The target is an IclR-type helix-turn-helix domain-containing protein from Methylobacteriaceae: MPPAPRTKPGRPNLIEHHPRRAEIELARLAGGTLQEVADRFGVPRSSLHRHMTRMPVEEHARLKAVASALAEQQAALFRVAAIAIAAGPSRSPSFAHGAAR

The starting design is an 83-residue helical minibinder: MSLREEIREIFREEFPEEFEKLKEKQEEIKEELEEAPDPSSPEYKSAIRRFGKFMRSLYKKNGLSPNEIFLRIGVILLERLRR

Modelled complex:
């Protein structure tokens, strides 16, 4: 006896009420592919795609701004070495004050 | 307050130990780079390498990856913006 055909519309919104919803959204907008993010958080790829596609324009822009700001802050923390390289040797050489005292 | 400033404030509030260790290490490394003879010297290259190693260990402390700290900061920021 075959199961009855599915006649009811509606699918659960697996992302909207997900306990890690914001992490999923940010990971997607920070450059993670649909498949990578879906795998990382254990959600169906199609549910993720639909959630991101249905997002209101204002919400999408806010998430993108946050994702961009996070990337900038993370890069800035790593730039200490690059900034110091660009500054060059402008201070006293190692001979100053550090010789056998 | 800009998003950049708010991210920094959340970093300090939610990861205070990591935030302070990062600030102390940045100053330590900056001083070492300034005291090295030039950017090609072993002292300069060693300081860069040690800073990179510190950054990787900082983000992995307590099981966190480098991206995980910033994802958590972003979540808190988004929750504030959605209210």
């Amino acid at each position: 006896m075959p199961p009855a055909p599915r006649t009811k519309p509606g699918r659960p919104n697996l992302i909207e009420h997900h306990p890690r919803r914001a992490e999923i959204e940010l990971a997607r907008l920070a450059g993670g592919t649909l498949q990578e993010v879906a795998d990382r958080f254990g959600v169906p790829r199609s549910s993720l795609h639909r959630h991101m596609t249905r997002m209101p324009v204002e919400e999408h822009a806010r998430l993108k701004a946050v994702a961009s700001a996070l990337a900038e802050q993370q890069a800035a923390l790593f730039r200490v070495a690059a900034i110091a390289i660009a500054a060059g040797p402008s201070r006293s050489p190692s001979f100053a004050h550090g010789a056998a005292r | 307050m800009s998003l950049r400033e708010e991210i920094r404030e959340i970093f300090r509030e939610e990861f205070p130990e990591e935030f302070e260790k990062l600030k102390e290490k940045q100053e330590e490394i900056k001083e070492e780079l300034e005291e090295a003879p030039d950017p090609s010297s072993p002292e300069y290259k060693s300081a860069i390498r040690r800073f990179g190693k510190f950054m990787r260990s900082l983000y992995k402390k307590n099981g966190l990856s480098p991206n995980e700290i910033f994802l958590r900061i972003g979540v808190i920021l988004l929750e504030r913006l959605r209210r």

The site is largely helical and nonpolar. It includes target Ala22, Leu26 and Ala27, and a longer stretch bearing Val66, Leu70, Leu77, Phe78 and Val80, interrupted by polar Gln73 and Gln74. All structures and outcomes here are computed, and no experiment backs them. Each round is compared with the reference, the best design so far.

## Round 1

Changing lysine 30 to glutamate and asparagine 67 to serine ranks lower. Glu30 gains a salt bridge to target Arg79 and touches Val80, but the shorter Ser67 loses the hydrogen bond to target Gln74. The binder also shifts, so the cause is uncertain.

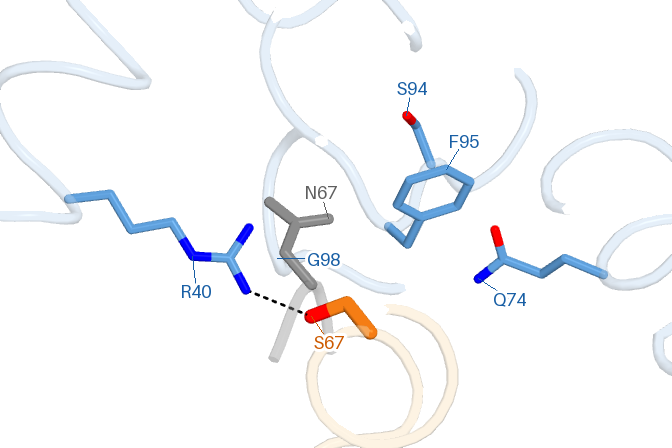
Asparagine 67 to serine near target Arg40 and Gln74, with the old side chain gray, the new one orange and target residues blue. The close-ups each come from a single predicted structure, whose polar contacts are dashed; only those that persist from model to model count as bonds in the text.

## Round 2

Isoleucine 7 to arginine, with leucine 22 to methionine, is predicted to impair binding severely. No reliable binding arrangement emerges. Binder Ile7 had rested on target Ala69, Leu70 and Gln73, and binder Leu22 on Leu77. Burying a charge in the first patch is a plausible cause.

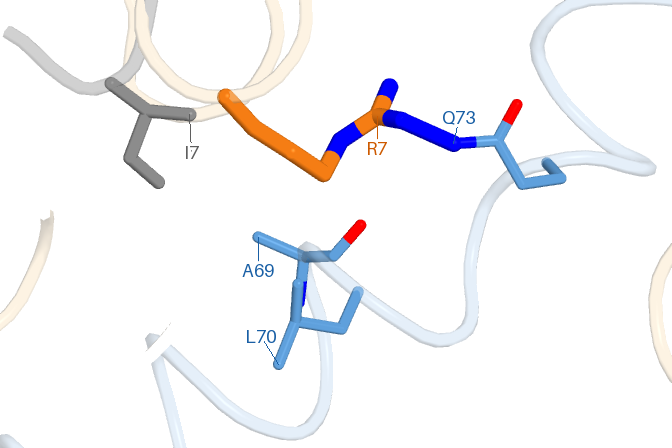
Isoleucine 7 to arginine beside target Ala69, Leu70 and Gln73.

## Round 3

The variant with tyrosine 59 to phenylalanine and leucine 78 to glutamine underperforms in silico. Binder position 59 loses its contact with target Phe78. The new glutamine keeps only Leu63 of the target's Leu26, Leu63 and Val66 cluster, which probably suits a hydrocarbon better than an amide.

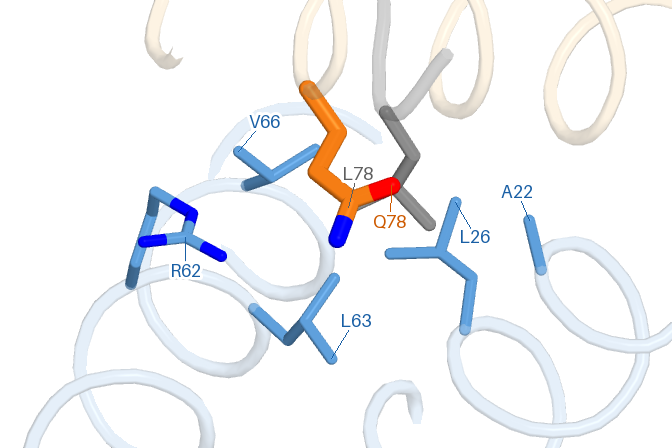
Leucine 78 to glutamine among target Leu26, Leu63 and Val66.

## Round 4

With leucine 3 to alanine and phenylalanine 51 to tyrosine, predicted affinity is lower. The small Ala3 gives up target Ala65 and only grazes Ala69. Binder Tyr51 still meets target Val80 as the binder repositions, though its hydroxyl may be unwelcome in these nonpolar surroundings.

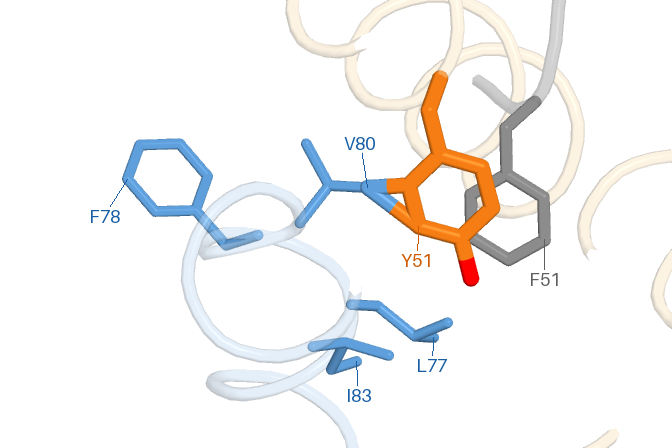
Phenylalanine 51 to tyrosine near target Phe78 and Val80.

## Round 5

Leucine 33 to alanine plus valine 75 to phenylalanine ranks far lower. Binder position 33 loses its faint contact with target Ala81 and Ala84. Binder Phe75 keeps target Ala22 but loses Glu23, suggesting that a ring fits poorly where valine sat.

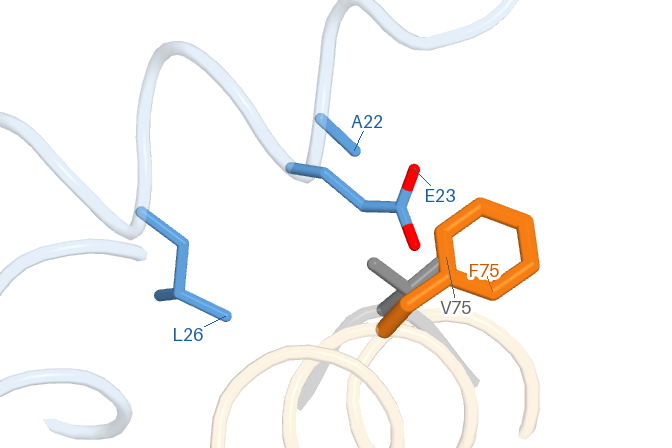
Valine 75 to phenylalanine beside target Ala22, Glu23 and Leu26.

## Round 6

Leucine 33 to valine and aspartate 38 to proline make binding much less likely, by the model. The binder has no dependable placement. Its Leu33 had only brushed the target and its loop residue Asp38 had no stable contact, so lost contacts explain little. The binder's own shape may be disturbed.

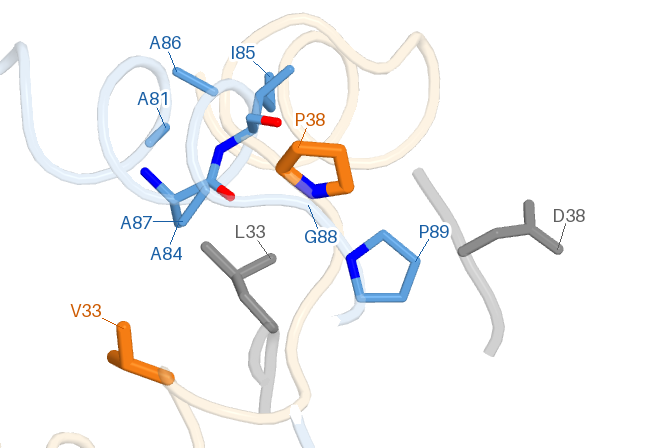
Leucine 33 to valine and aspartate 38 to proline, overlaid on the reference pose near target Ala81, Ala84 and Ile85.

## Round 7

Pairing leucine 3 to tyrosine with leucine 78 to glycine sharply lowers predicted affinity. Binder Tyr3 retains target Ala65 and Ala69, whereas Gly78 all but abandons target Leu26, Leu63 and Val66. The binder moves, and its Phe70 leaves target Leu70. Glycine probably leaves a cavity and may loosen the helix.

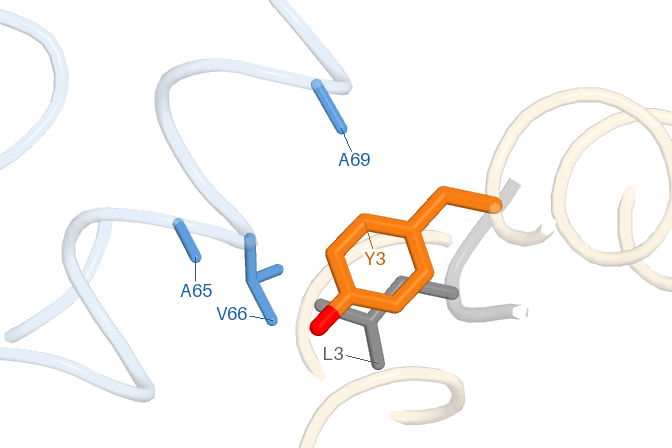
Leucine 3 to tyrosine against target Ala65, Val66 and Ala69.

## Round 8

Methionine 55 to leucine, alongside valine 75 to isoleucine, underperforms by a wide margin in silico. Binder Leu55 holds target Phe78 but loses Leu77, while Ile75 keeps target Ala22 and Glu23. The binder shifts, and its Glu68 leaves both a salt bridge with target Arg40 and a likely repulsion from Glu23. These modest differences do not readily explain so large a drop.

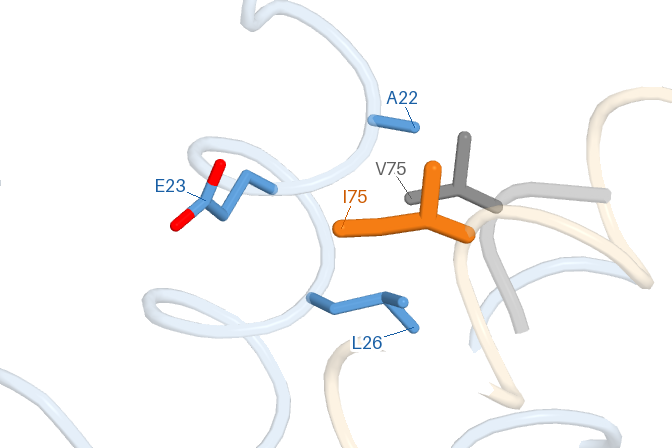
Valine 75 to isoleucine next to target Ala22, Glu23 and Leu26.

## Round 9

Glutamate 35 to methionine and phenylalanine 70 to methionine leave the ranking about level, and the reference stays. Binder position 35 has no lasting target contact either way. Binder Met70 keeps target Leu70, Gln73 and Gln74 but loses Leu77, so a flexible nonpolar chain seems able to do much of the ring's work.

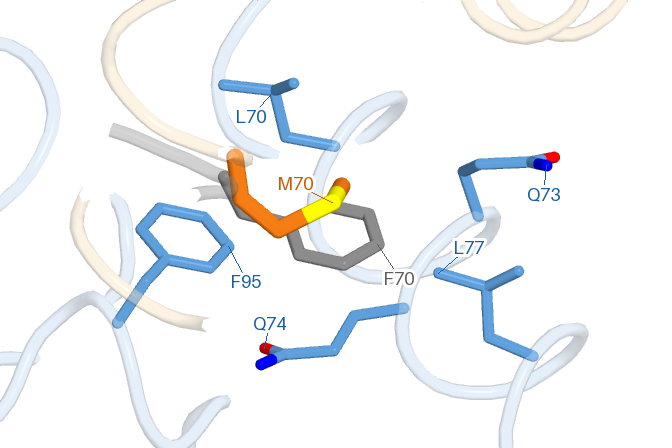
Phenylalanine 70 to methionine among target Leu70, Gln73, Gln74 and Leu77.

## Round 10

Asparagine 67 to leucine with leucine 71 to glutamine is predicted to impair binding. Leucine's side chain cannot hydrogen-bond to target Gln74. Binder Gln71 keeps target Ala27 and hydrogen-bonds to Arg40, but loses Leu26, and binder Leu78 slips off target Val66. The new bond apparently fails to repay these losses.

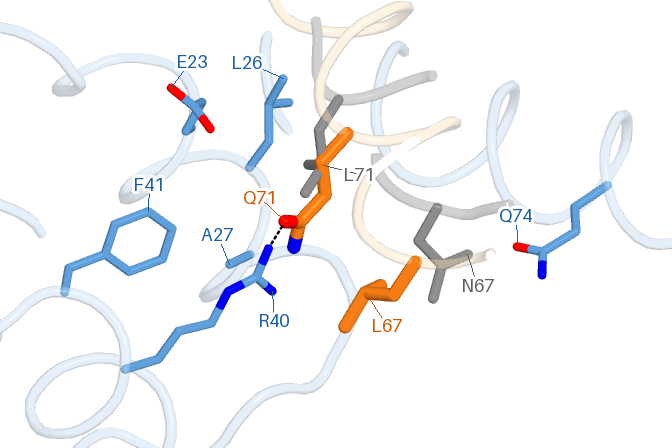
Leucine 71 to glutamine and asparagine 67 to leucine near target Leu26, Ala27, Arg40 and Gln74.

## Round 11

After glycine 74 to tryptophan and arginine 82 to tyrosine, the design ranks far lower. The model finds no convincing complex. Binder Arg82 had no firm contact, but Gly74 lay just against target Leu26, Val66 and Leu70, where there is probably no room for tryptophan.

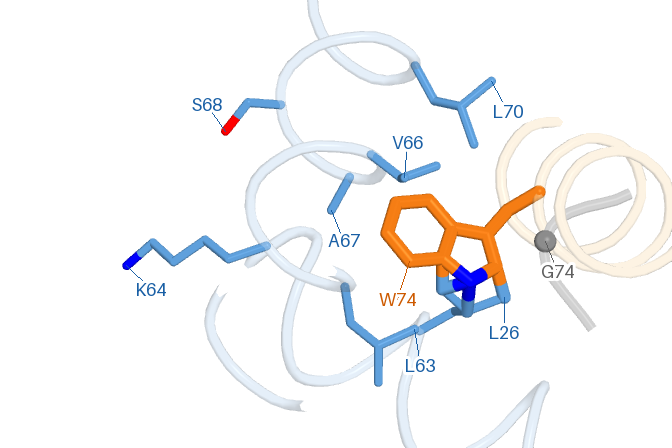
Glycine 74 to tryptophan facing target Leu26, Val66 and Leu70.

## Round 12

Phenylalanine 11 to tyrosine and tyrosine 44 to arginine lower the predicted affinity. Binder position 11 loses its light touch on target Leu77. In a shifted complex, binder Arg44 only skims target Ile83, seemingly a poor substitute for a ring lying on Ile85. The starting design remains the reference.

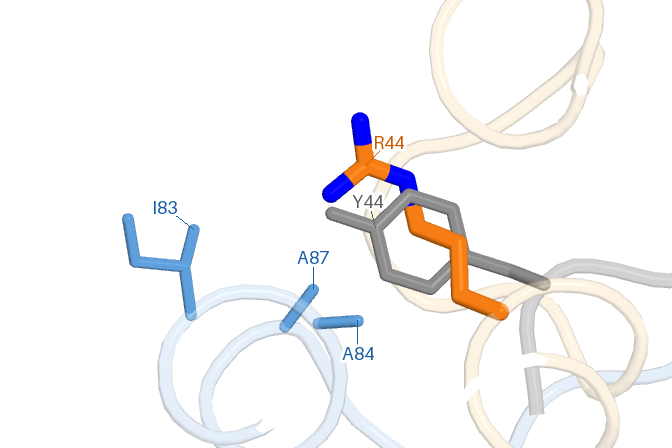
Tyrosine 44 to arginine, with the old binder overlaid on the new pose, near target Ile83, Ala84 and Ala87.

## Round 13

Arginine 4 to lysine with leucine 71 to methionine outperforms the reference in silico. Binder Lys4 preserves the contact with target Gln73. Met71 keeps target Leu26 and Ala27 and adds Glu23, perhaps through its longer, flexible reach. The binder resettles, taking its Glu68 away from both the like charge of target Glu23 and the salt bridge with Arg40. Neither change is tested alone, and both enter the new reference.

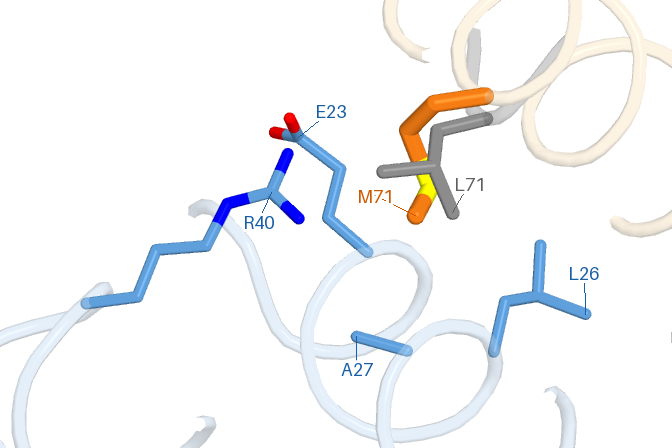
Leucine 71 to methionine beside target Glu23, Leu26 and Ala27.

## Round 14

Phenylalanine 11 to valine plus glutamine 26 to isoleucine is predicted to impair binding greatly. No trustworthy complex remains. In the reference, binder Phe11 rests on target Leu77 and Gln26 on Val80. Both replacements branch close to the backbone and may lack the reach for those contacts.

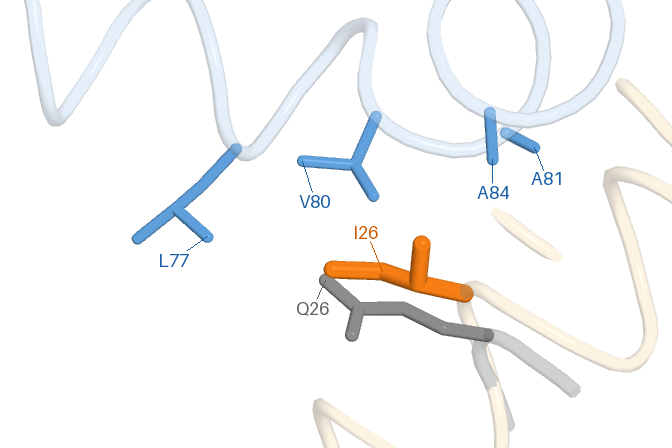
Glutamine 26 to isoleucine, overlaid on the reference pose near target Leu77 and Val80.

## Round 15

Glutamine 26 to arginine and asparagine 67 to serine make binding more likely, by the model. In place of touching target Val80, binder Arg26 hydrogen-bonds to the backbone of Ala76 and Leu77 and lies against Leu77 and Ile83, while binder Leu22 leaves target Leu77. Arginine suits such a spot, with a hydrocarbon stem and a tip that donates hydrogen bonds. Unlike in round 1, Ser67 keeps the bond to target Gln74, so its role seems to depend on context. The pair is carried into the new reference.

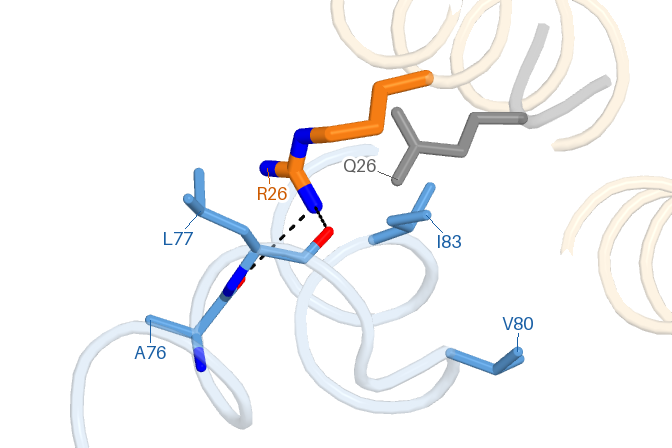
Glutamine 26 to arginine among target Ala76, Leu77, Val80 and Ile83.

## Round 16

Lysine 30 to glutamate with methionine 55 to isoleucine ranks lower. Binder Lys30 had lain along target Ala86 and Ala87, but the shorter Glu30 scarcely reaches Val80. Binder Ile55 retains target Phe78. The complex rearranges, and a new salt bridge from binder Lys4 to target Glu72 evidently does not compensate.

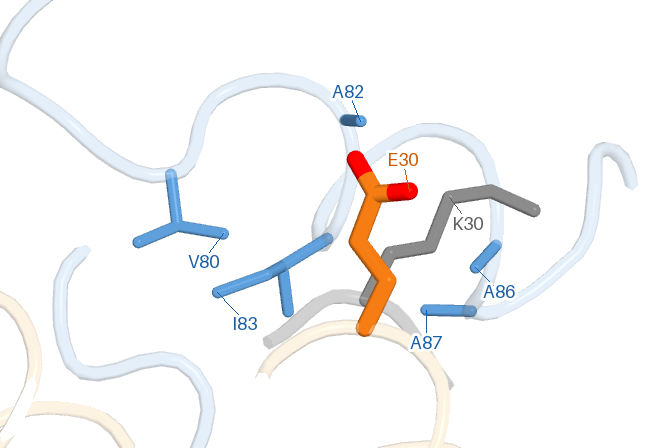
Lysine 30 to glutamate near target Val80, Ala86 and Ala87.

## The resulting design

The best design overall comes from round 15: MSLKEEIREIFREEFPEEFEKLKEKREEIKEELEEAPDPSSPEYKSAIRRFGKFMRSLYKKNGLSPSEIFMRIGVILLERLRR

It carries Lys4, Arg26, Ser67 and Met71, ranks above the start and has a confidently predicted interface.

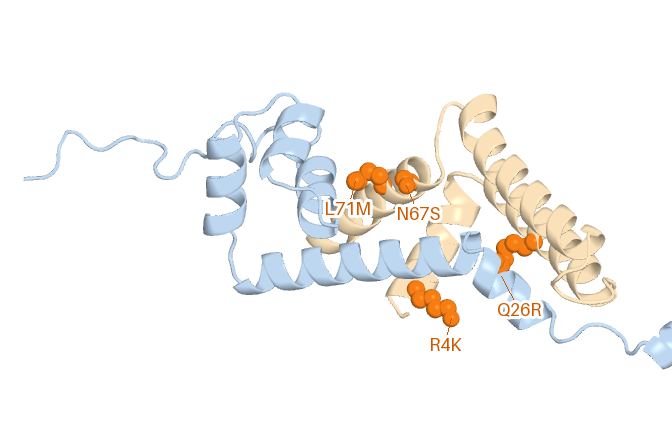
The final complex, with the target pale blue, the binder pale orange and side chains that differ from the start as orange spheres.

## What this target wants

The predictions favor broad nonpolar coverage, though paired changes make each position's share an inference. Binder Leu3 and Ile7 cover the surface around target Ala69, and binder Leu78 fills the target's Leu26, Leu63 and Val66 cluster. Binder Phe51, Met55 and Phe70 surround target Phe78, with methionine apparently tolerable at 70. Near target Ala22 to Ala27, the model prefers a flexible methionine at binder position 71, a compact valine at 75 and minimal bulk at 74.

The favored polar contacts are binder Arg26 to the target backbone at Ala76 and Leu77, and a small hydrogen-bonding residue at binder position 67 facing target Gln74.

The predictions argue against charged or polar groups in the nonpolar patches, shrinking the leucines, crowding binder positions 74 and 75, and glutamate at 30. An added salt bridge or hydrogen bond does not guarantee a higher rank when packing is lost elsewhere.